A binder for this site faces a chemical problem: the surface mixes leucines and aromatic rings with charged side chains. Covering the oily parts can favor binding, but any charge buried along with them gives up its water and needs a partner in return. The target is a predicted ArsR-family transcriptional regulator from Propionibacteriaceae, and the starting design is an 87-residue minibinder that meets it with its second and third helices.

Target sequence: MASHGLGPTRAKVLELLQQSNAPLTAAQVAEVLDLHPNSARHHLGQLVESGFAERAPLPTKTTGRPKVGFTPSRQAPSVSDRHLIDLTTMLLDHFCADDASAERAGVQWGSRLREGNANVGEVITAMKESGFSPEIDGQVLNFGRCPFRSTMAPETLQAVCKVHLGFLRGALPDREVGEFEIGPICKVHVSGELGADPTIGPEHHRPAEPVLLSEPTSAPRG

Starting design: GDDDDDDDDDDFDIEDMLDDLEDILDRNDDDDHYFSELSRFLLNLLKNIIASQSDPDGDKKDEKKILRAIMRAFYRFMKFFFGDDDD

Predicted structure:
């Protein structure tokens, strides 16, 4: 557990505090993040020791001793996936402002895969590394897991889809690639024989994932 | 991670950050992490936009500053997640 094991969990704890309008107890943090209570207390203690969180007493409705809550300090950096979504949105707004420019960016990206000599299996592998899990069904690529649909505004999602569509077109220049059919399972038609995907096993077929972090109110940063 | 001494450096600093980010994501690949997939998309999108911005156009000077600001914010964010060694 050398260089990175505790960073992601502690960051999720801090993010949860930053998203809350009220102090949270260790038990509340443990419940929300599916952590053992001792693990939640450990991470909260470390955040306090590092100056990124503060202890605060919680009001109670009883005469019992107040519970201890935790709040983020103003010194803590933003660690929310909303920050990544905001950065991605800003990037797309400034550099991929319309469908054509988004698709062009994707085409450039896809054309670099294997210096333009990628086969379908390699394209599918590359898309898995971008968080998509395409499955071949005849001449259709099915995307049962889309990590962006539940967390991005529709306009941002449209741009993301155009980037990925461009990626497919750039990586498969000798094939006709249709448009994404967005729905419960996103689909795209690709001409020619796609073959079997040797990298997809039975365990890759999953239900839609729940949203791990709530989608924030969509307000541009300015 | 503070960027205390930022000159108008646009070549090696950015490429070093991209290489470092890719190494961080490779070492911390987690199939169940939505955060990891979003980070990979952002990284790859940044790399491709940087590659398309090779022409120094005066009309694009503000776009290069925005690109650097986004890149530095992403880099600082990821270094916080994975760069600290808290015993």
């Amino acid at each position: 557990m050398a260089s990175h094991g505790l960073g992601p969990t502690r960051a999720k704890v801090l993010e949860l505090l930053q998203q809350s309008n009220a102090p949270l107890t260790a038990a509340q943090v443990a419940e929300v993040l599916d952590l053992h209570p001792n693990s939640a207390r450990h991470h909260l203690g470390q955040l306090v020791e590092s100056g990124f969180a503060e202890r605060a007493p919680l009001p109670t409705k009883t005469t019992g001793r107040p519970k201890v809550g935790f709040t983020p300090s103003r010194q803590a950096p933003s660690v929310s996936d909303r920050h990544l979504i905001d950065l991605t949105t800003m990037l797309l707004d400034h550099f991929c402002a319309d469908d054509a420019s988004a698709e062009r960016a994707g085409v450039q990206w896809g054309s670099r895969l294997r210096e333009g000599n990628a086969n379908v299996g390699e394209v599918i592998t590359a898309m898995k590394e971008s968080g998509f899990s395409p499955e071949i069904d005849g001449q259709v690529l099915n995307f049962g897991r889309c990590p962006f649909r539940s967390t991005m505004a529709p306009e941002t999602l449209q741009a993301v889809c155009k980037v990925h569509l461009g990626f497919l077109r750039g990586a498969l220049p000798d094939r006709e690639v249709g448009e994404f059919e967005i729905g419960p399972i996103c689909k795209v038609h690709v001409s020619g024989e796609l073959g079997a995907d040797p990298t997809i096993g039975p365990e890759h077929h999953r239900p839609a994932e729940p949203v791990l972090l709530s989608e924030p109110t969509s307000a541009p940063r300015g | 991670g503070d960027d205390d001494d930022d000159d108008d450096d646009d070549d090696f600093d950015i490429e070093d950050m991209l290489d470092d980010l890719e190494d961080i994501l490779d070492r911390n690949d987690d199939d169940d992490h939505y955060f990891s997939e979003l980070s990979r998309f952002l990284l790859n999108l940044l790399k491709n936009i940087i590659a398309s911005q090779s022409d120094p156009d005066g009309d694009k000077k503000d776009e290069k500053k925005i690109l650097r600001a986004i890149m530095r914010a992403f880099y600082r964010f990821m270094k916080f997640f994975f760069g600290d060694d808290d015993d």

All structures and outcomes here are computed, and none has been tested experimentally. Each step makes one or more replacements in the binder and is compared with the working design, the best one so far.

Step 1. What is the binding consequence of F41S+F77Y?

Prediction: Reduced binding, so both replacements are dropped. The binder's Phe41 lies among the target's Thr88, Trp109, Phe148, Val160, Val163 and His164. Ser41 keeps Phe148, touches Pro147 and hydrogen-bonds to the Ser130 backbone, but leaves the rest. The binder's Tyr77 trades contacts with the target's Ser80, His83 and Leu84 for Pro77 and a hydrogen bond to the Val79 backbone, and the whole pose shifts. Emptying a largely hydrophobic pocket is a plausible cost, though the two replacements cannot be separated.

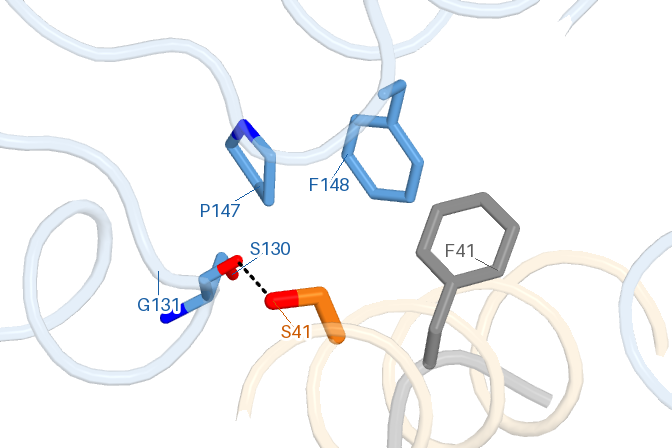
F41S near the target's Ser130, Pro147 and Phe148, with the old binder laid onto the new pose, the old side chain gray, the new one orange and target residues blue. Each close-up shows one of several predicted models, with close polar atoms joined by dashes; the text counts only contacts that most of the models share.

Step 2. Would F35L+L45E help or hurt the interaction?

Prediction: Hurt, severely, and the pair is discarded. The binder's Phe35 rests on the target's Leu84, and its Leu45 sits against Leu91, Leu92 and Val163. The variant cannot be placed reliably, so its contacts are unknown. A carboxylate among those oily side chains would probably be costly, but L45E is not tested alone.

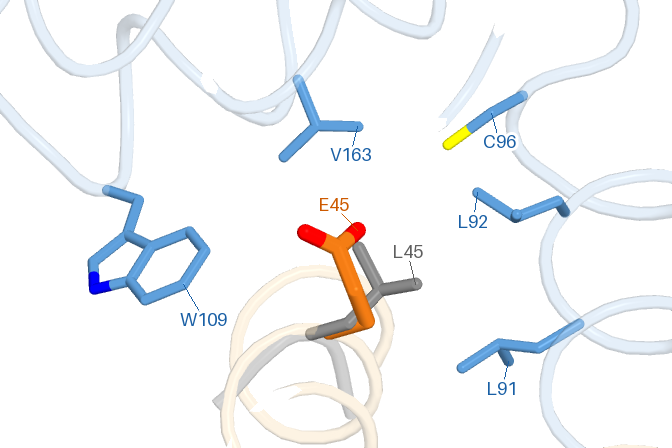
L45E near the target's Leu91, Leu92 and Val163, with the variant laid onto the earlier design's pose.

Step 3. If we make H33S+F82Y, do we lose affinity?

Prediction: No, affinity is about the same, and the working design stands. Binder position 33 loses its hydrogen bond to the target's Lys12, while position 82, previously without a steady partner, reaches the target's Pro8. Either both changes matter little or they offset each other.

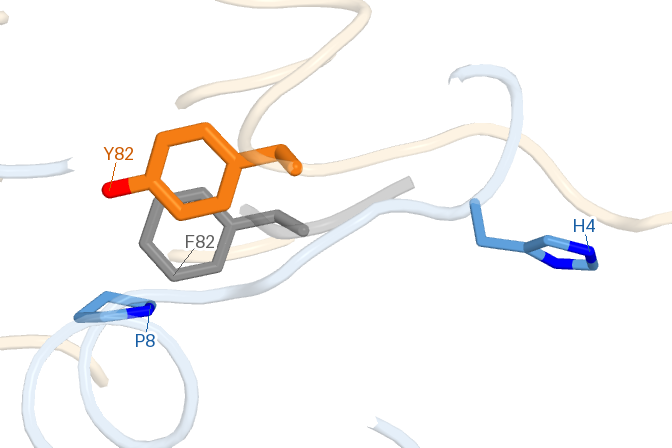
F82Y with the target's His4 and Pro8.

Step 4. Would F35L+A73Q strengthen the binder's grip?

Prediction: No, binding stays roughly where it was, and neither is kept. The binder's Leu35 still covers the target's Leu84 and adds Asp81, while Gln73 touches the target's Leu87 just as alanine does. That leucine is tolerated at 35 suggests L45E as the likelier problem in step 2.

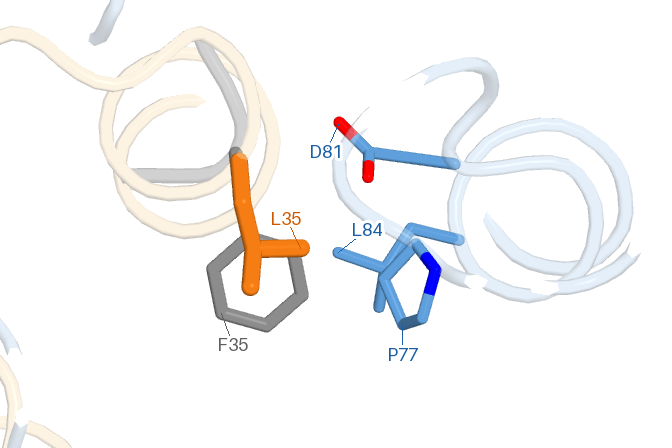
F35L with the target's Asp81 and Leu84.

Step 5. In short, what is the expected effect of I66T?

Prediction: No appreciable effect, so isoleucine stays. On the binder's third helix, threonine meets the target's His94 as isoleucine does. Both branch close to the backbone, which may be enough to preserve this contact.

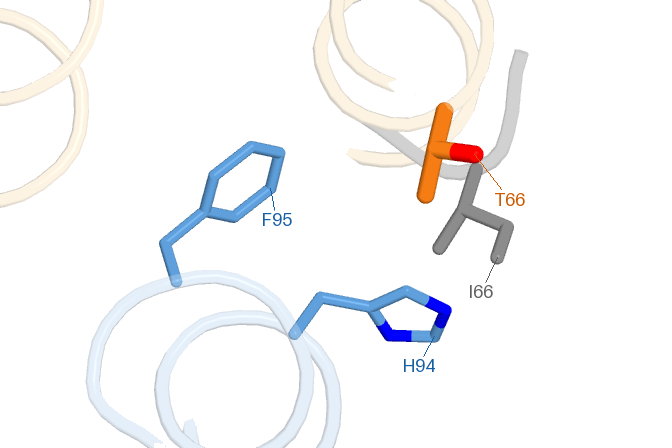
I66T beside the target's His94 and Phe95.

Step 6. Would R40K hurt how the binder sticks?

Prediction: No, likely no real effect, and it is not adopted. The binder's Arg40 only grazes the target's Glu129, whereas lysine settles against Glu129 and Ser130. Elsewhere, the binder gains hydrogen bonds to the backbone of the target's Ala105 and Leu6. The charge is conserved, and the added contacts bring no clear advantage.

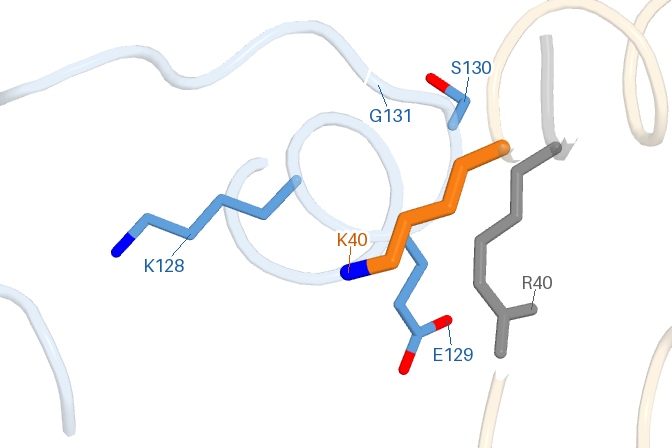
R40K beside the target's Glu129 and Ser130.

Step 7. How does binding respond to D16E+F81R?

Prediction: Enhanced binding, and this becomes the working design. The binder's Phe81 touches the target's Ala11 and Val79. Arginine keeps both contacts, adds a salt bridge with Glu15 and hydrogen-bonds to the Val79 backbone. Its long stem and charged tip seem suited to an oily patch with an acid beside it. Binder position 16, on the first helix, has no lasting contact in either form, so the structure points toward Arg81, although neither replacement is tested alone.

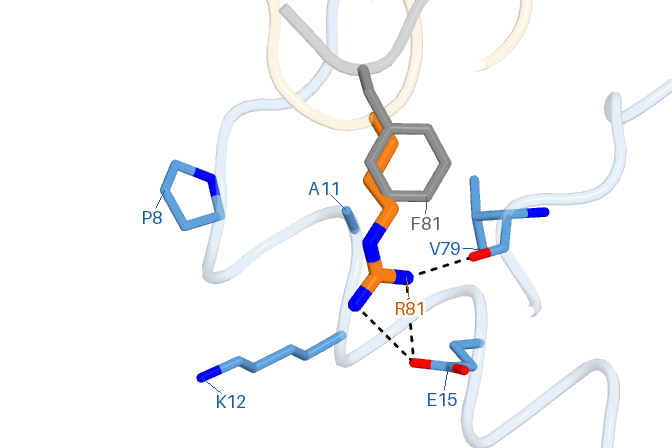
F81R with the target's Ala11, Glu15 and Val79.

Step 8. Does L38R help or hurt the interaction?

Prediction: It helps, and Arg38 joins the working design. Leu38, on the binder's second helix, lies against the target's Leu84, Ile85 and Phe148. Arginine retains these, forms a salt bridge with Asp81, and both touches Pro147 and hydrogen-bonds to its backbone. The likely explanation is that its stem does the leucine's job while its tip finds polar partners. The gain comes despite lost contacts between the binder's Leu42 and Phe77 and the target's Leu87 and Leu84, respectively.

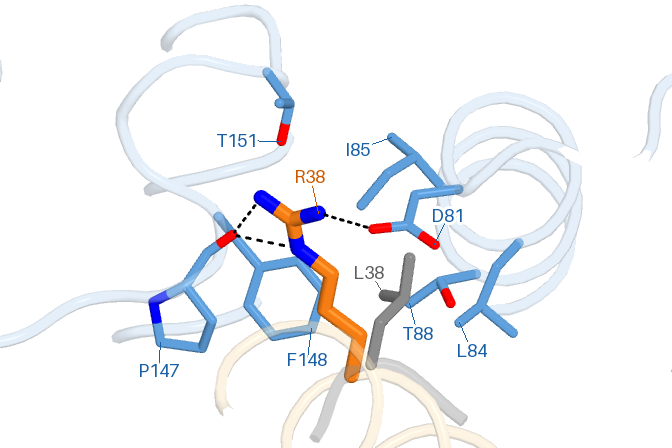
L38R among the target's Asp81, Leu84, Ile85, Pro147 and Phe148.

Step 9. If we make Y34E, does affinity fall?

Prediction: No, affinity holds about level, and the working design is unchanged. The binder's Tyr34 leans on the target's Arg145 and Pro147, while glutamate just brushes Pro147 and forms no salt bridge with Arg145. The ring's contact with this loop appears dispensable.

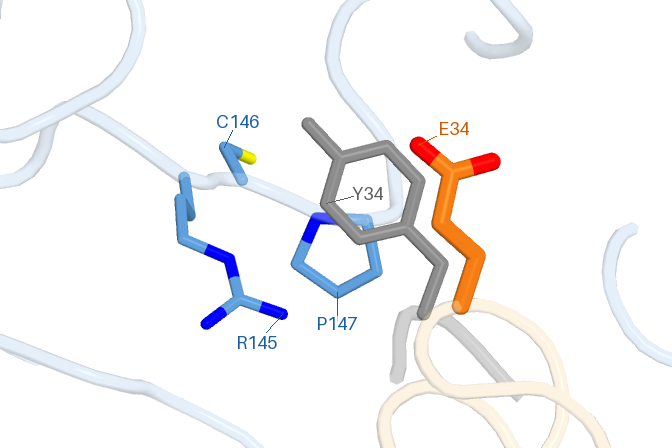
Y34E near the target's Arg145 and Pro147.

Step 10. Would E37R tighten the binder's hold?

Prediction: No, the hold is much as before, so glutamate remains. The binder's Glu37 forms a salt bridge with the target's Arg145. Arginine puts a like charge there instead, but hydrogen-bonds to the Arg145 backbone and still touches Gly131 and Pro147. This bond and new binder contacts with the target's Ser130 may compensate, or the salt bridge may be worth little.

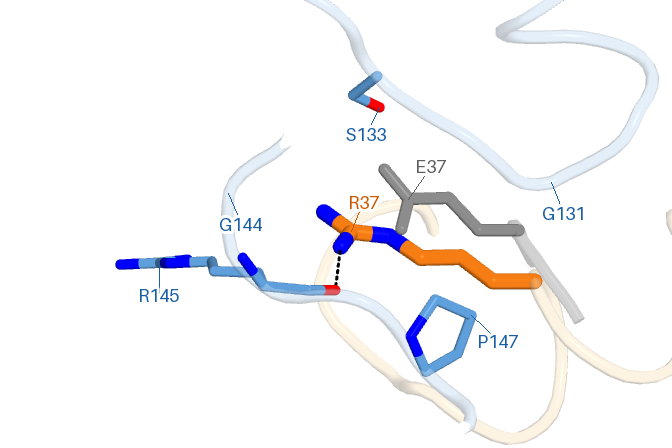
E37R with the target's Gly131, Arg145 and Pro147.

Step 11. Briefly, what should D85S do to binding?

Prediction: Little or nothing, and it is set aside. In the binder's tail, Asp85 touches the target's Gly7 and Pro8, while serine touches Leu6. The binder's Gly83 also gains a backbone hydrogen bond to the target's Gly7. The tail seems able to rearrange without much consequence.

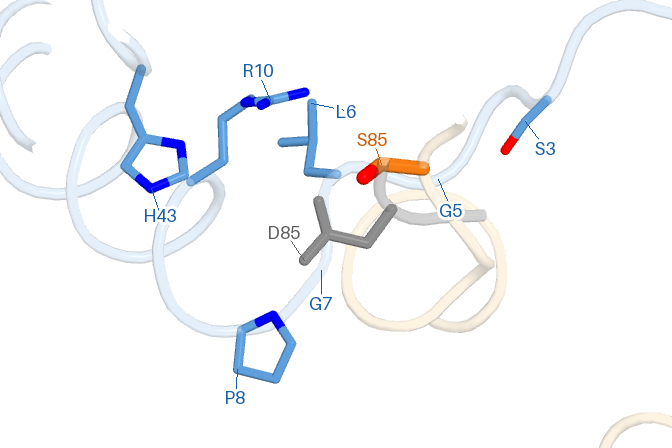
D85S near the target's Leu6, Gly7 and Pro8.

Step 12. Would Y34E+S52I+P56S+F77L hurt how the binder sticks?

Prediction: No, it should help, and all four enter the working design. The binder's Ser52 hydrogen-bonds to the target's Gln108, whereas isoleucine lies against Arg104, Ala105 and Gln108, plausibly covering more nonpolar surface. At binder position 77, leucine gives up the target's Ser78, Val79 and Ser80, keeps His83 and gains Leu84. The binder's Ser56, like the proline before it, has no steady partner, and Glu34 leaves the target's Arg145 and Pro147 to sit near the like-charged Asp81. Y34E alone is neutral in step 9, so Ile52 and Leu77 are reasonable candidates for the gain, but neither is isolated.

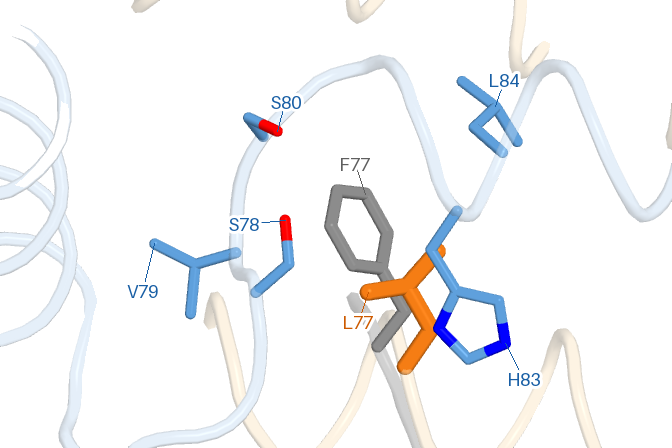
F77L with the target's Ser78, Val79, Ser80, His83 and Leu84.

Step 13. What does A51V+E63D+A73D+F80L mean for binding?

Prediction: Essentially unaltered binding, so none is carried forward. Binder positions 51, 63 and 73 keep their respective target partners, Gln108, Phe95 and Leu87. The binder's Leu80 loses the target's Phe52 but retains Leu6, Pro77 and Val79, along with a backbone hydrogen bond to Leu6. With most contacts preserved, these positions appear tolerant.

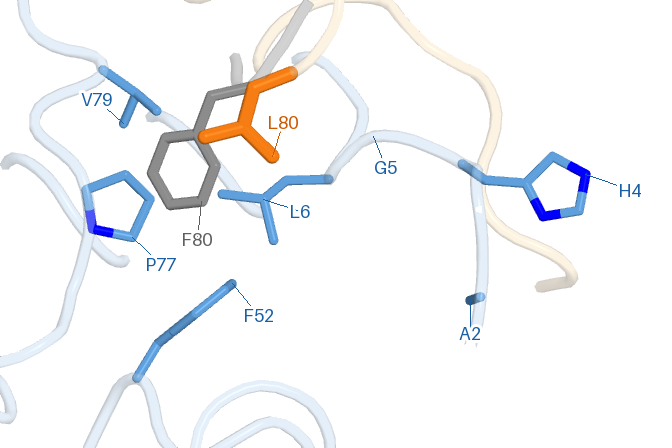
F80L with the target's Leu6, Phe52, Pro77 and Val79.

Step 14. Would D84N+D85L help or hurt?

Prediction: Neither, really, and both aspartates stay. These binder tail residues only skim the target's N-terminal stretch around Gly5. Asn84 remains just as marginal, and Leu85 rests on Gly5. A glycine presumably offers leucine too little surface to matter.

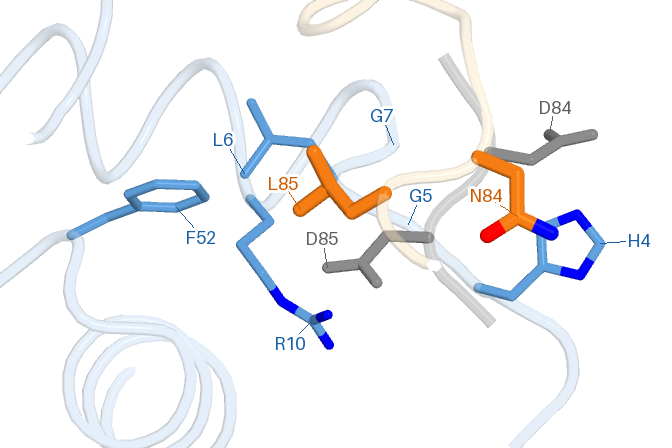
D84N and D85L near the target's His4, Gly5, Leu6 and Gly7.

Step 15. If we make E37H+I49V+E63L+R81S, do we lose affinity?

Prediction: Yes, affinity falls sharply, and the set is rejected. No dependable pose emerges, so only the old contacts can be read. The binder's Glu37 pairs with the target's Arg145, Ile49 touches Leu91 and Phe95, Glu63 touches Phe95, and Arg81 bonds to Glu15 and the Val79 backbone. Since position 37 tolerates a charge reversal in step 10, losing Arg81 or trimming Ile49 seems more suspect, but the cause could be any of the four or their combination.

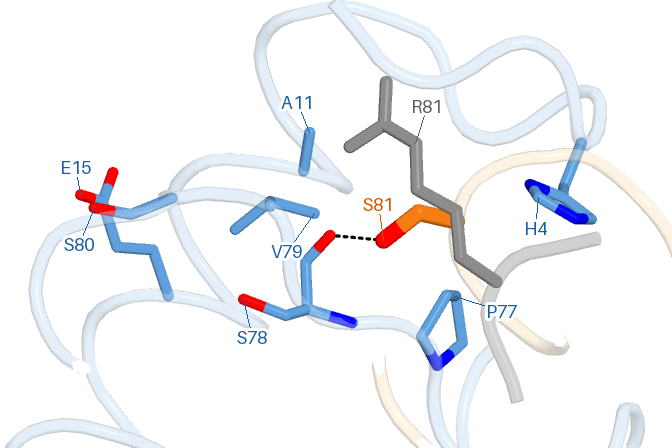
R81S with the target's Ala11, Glu15 and Val79.

Step 16. Would N48S strengthen the grip?

Prediction: No, binding is roughly unchanged, and asparagine is retained. The binder's Asn48 touches the target's Gln108 and Trp109 and hydrogen-bonds to Arg112. Serine keeps that bond and adds others to Gln108 and the backbone of Ala105 and Trp109. Such bonds may simply replace bonds to water, which would explain the lack of gain.

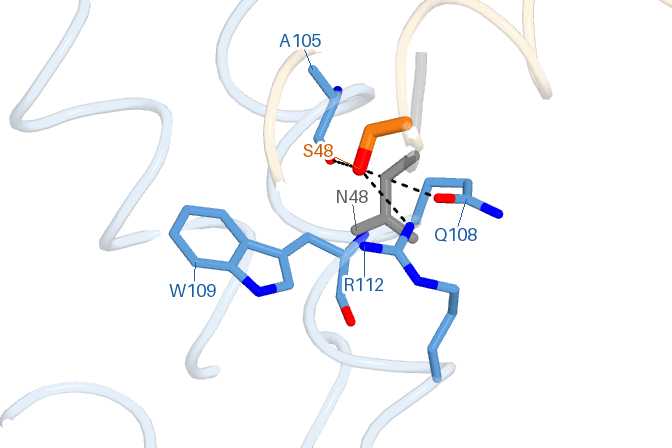
N48S with the target's Ala105, Gln108, Trp109 and Arg112.

Step 17. What effect is expected from D87Q?

Prediction: None to speak of, and the working design stands. The binder's C-terminal residue makes no persistent target contact as either aspartate or glutamine, so removing its side-chain charge probably matters little.

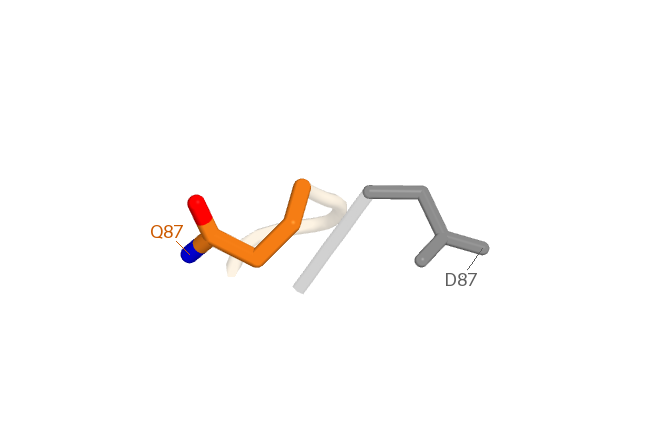
D87Q, with no target residue close enough to be drawn.

Step 18. Would K47M hurt the binder's attachment?

Prediction: No, probably no real effect, and lysine stays. The binder's Lys47 is at the fringe of the target's Arg112, and methionine finds no steady partner. The binder's Ala51 also loses touch with the target's Gln108. Removing a positive charge near Arg112 brings no evident benefit, perhaps because the two hardly meet.

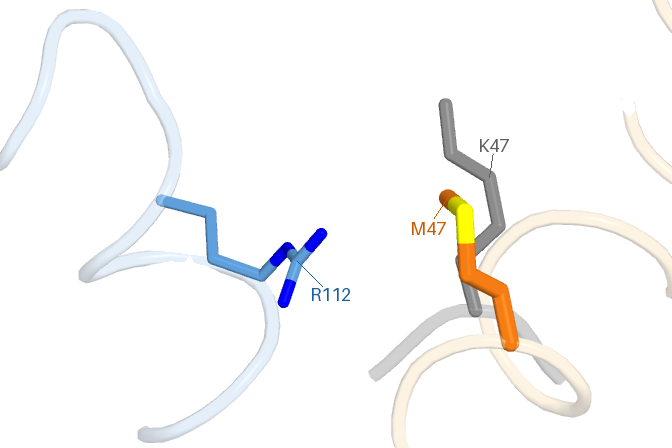
K47M near the target's Arg112.

The best design overall is the one from step 12, carrying D16E+Y34E+L38R+S52I+P56S+F77L+F81R. It is predicted to bind far better than the starting design, and its interface is modelled with confidence.

Final design: GDDDDDDDDDDFDIEEMLDDLEDILDRNDDDDHEFSERSRFLLNLLKNIIAIQSDSDGDKKDEKKILRAIMRAFYRLMKFRFGDDDD

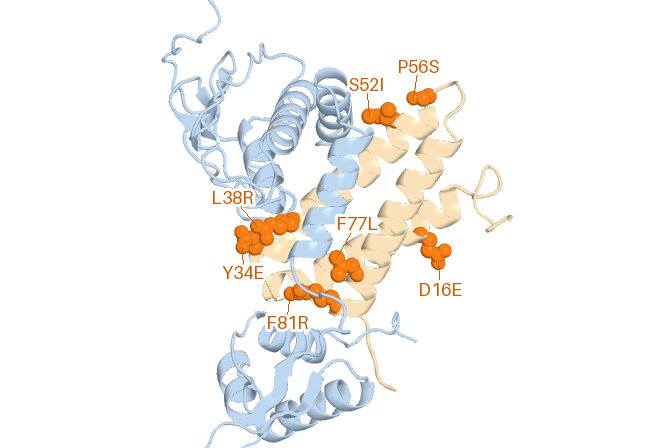
The final complex, with the target pale blue, the binder pale orange and the side chains that differ from the start as orange spheres.

For this target, the predictions favor a hydrophobic center with polar partners matched at its rim. The center calls for a large aromatic at binder position 41, against the target's Trp109, Phe148 and Val160, and aliphatic side chains at 42, 45, 46, 49 and 70 around the target's Leu91. Isoleucine at 52 and leucine at 77 fit the ends of this surface, though their support comes only from a combined change.

At the rim, the predictions favor arginine where its stem can lie on nonpolar surface and its tip can reach both an acid and the backbone. Binder position 38, facing the target's Asp81 and Pro147, is the clearest case, and position 81, facing Glu15 and Val79, is a probable one. Binder positions 34, 37, 40, 47, 48, 66 and the tail accept the alternatives tried with little predicted change, even when hydrogen bonds are added. The changes to avoid, each seen only alongside other replacements, are a small polar residue at 41, a charge at 45, and removing Arg81 while trimming the hydrophobic contact at 49.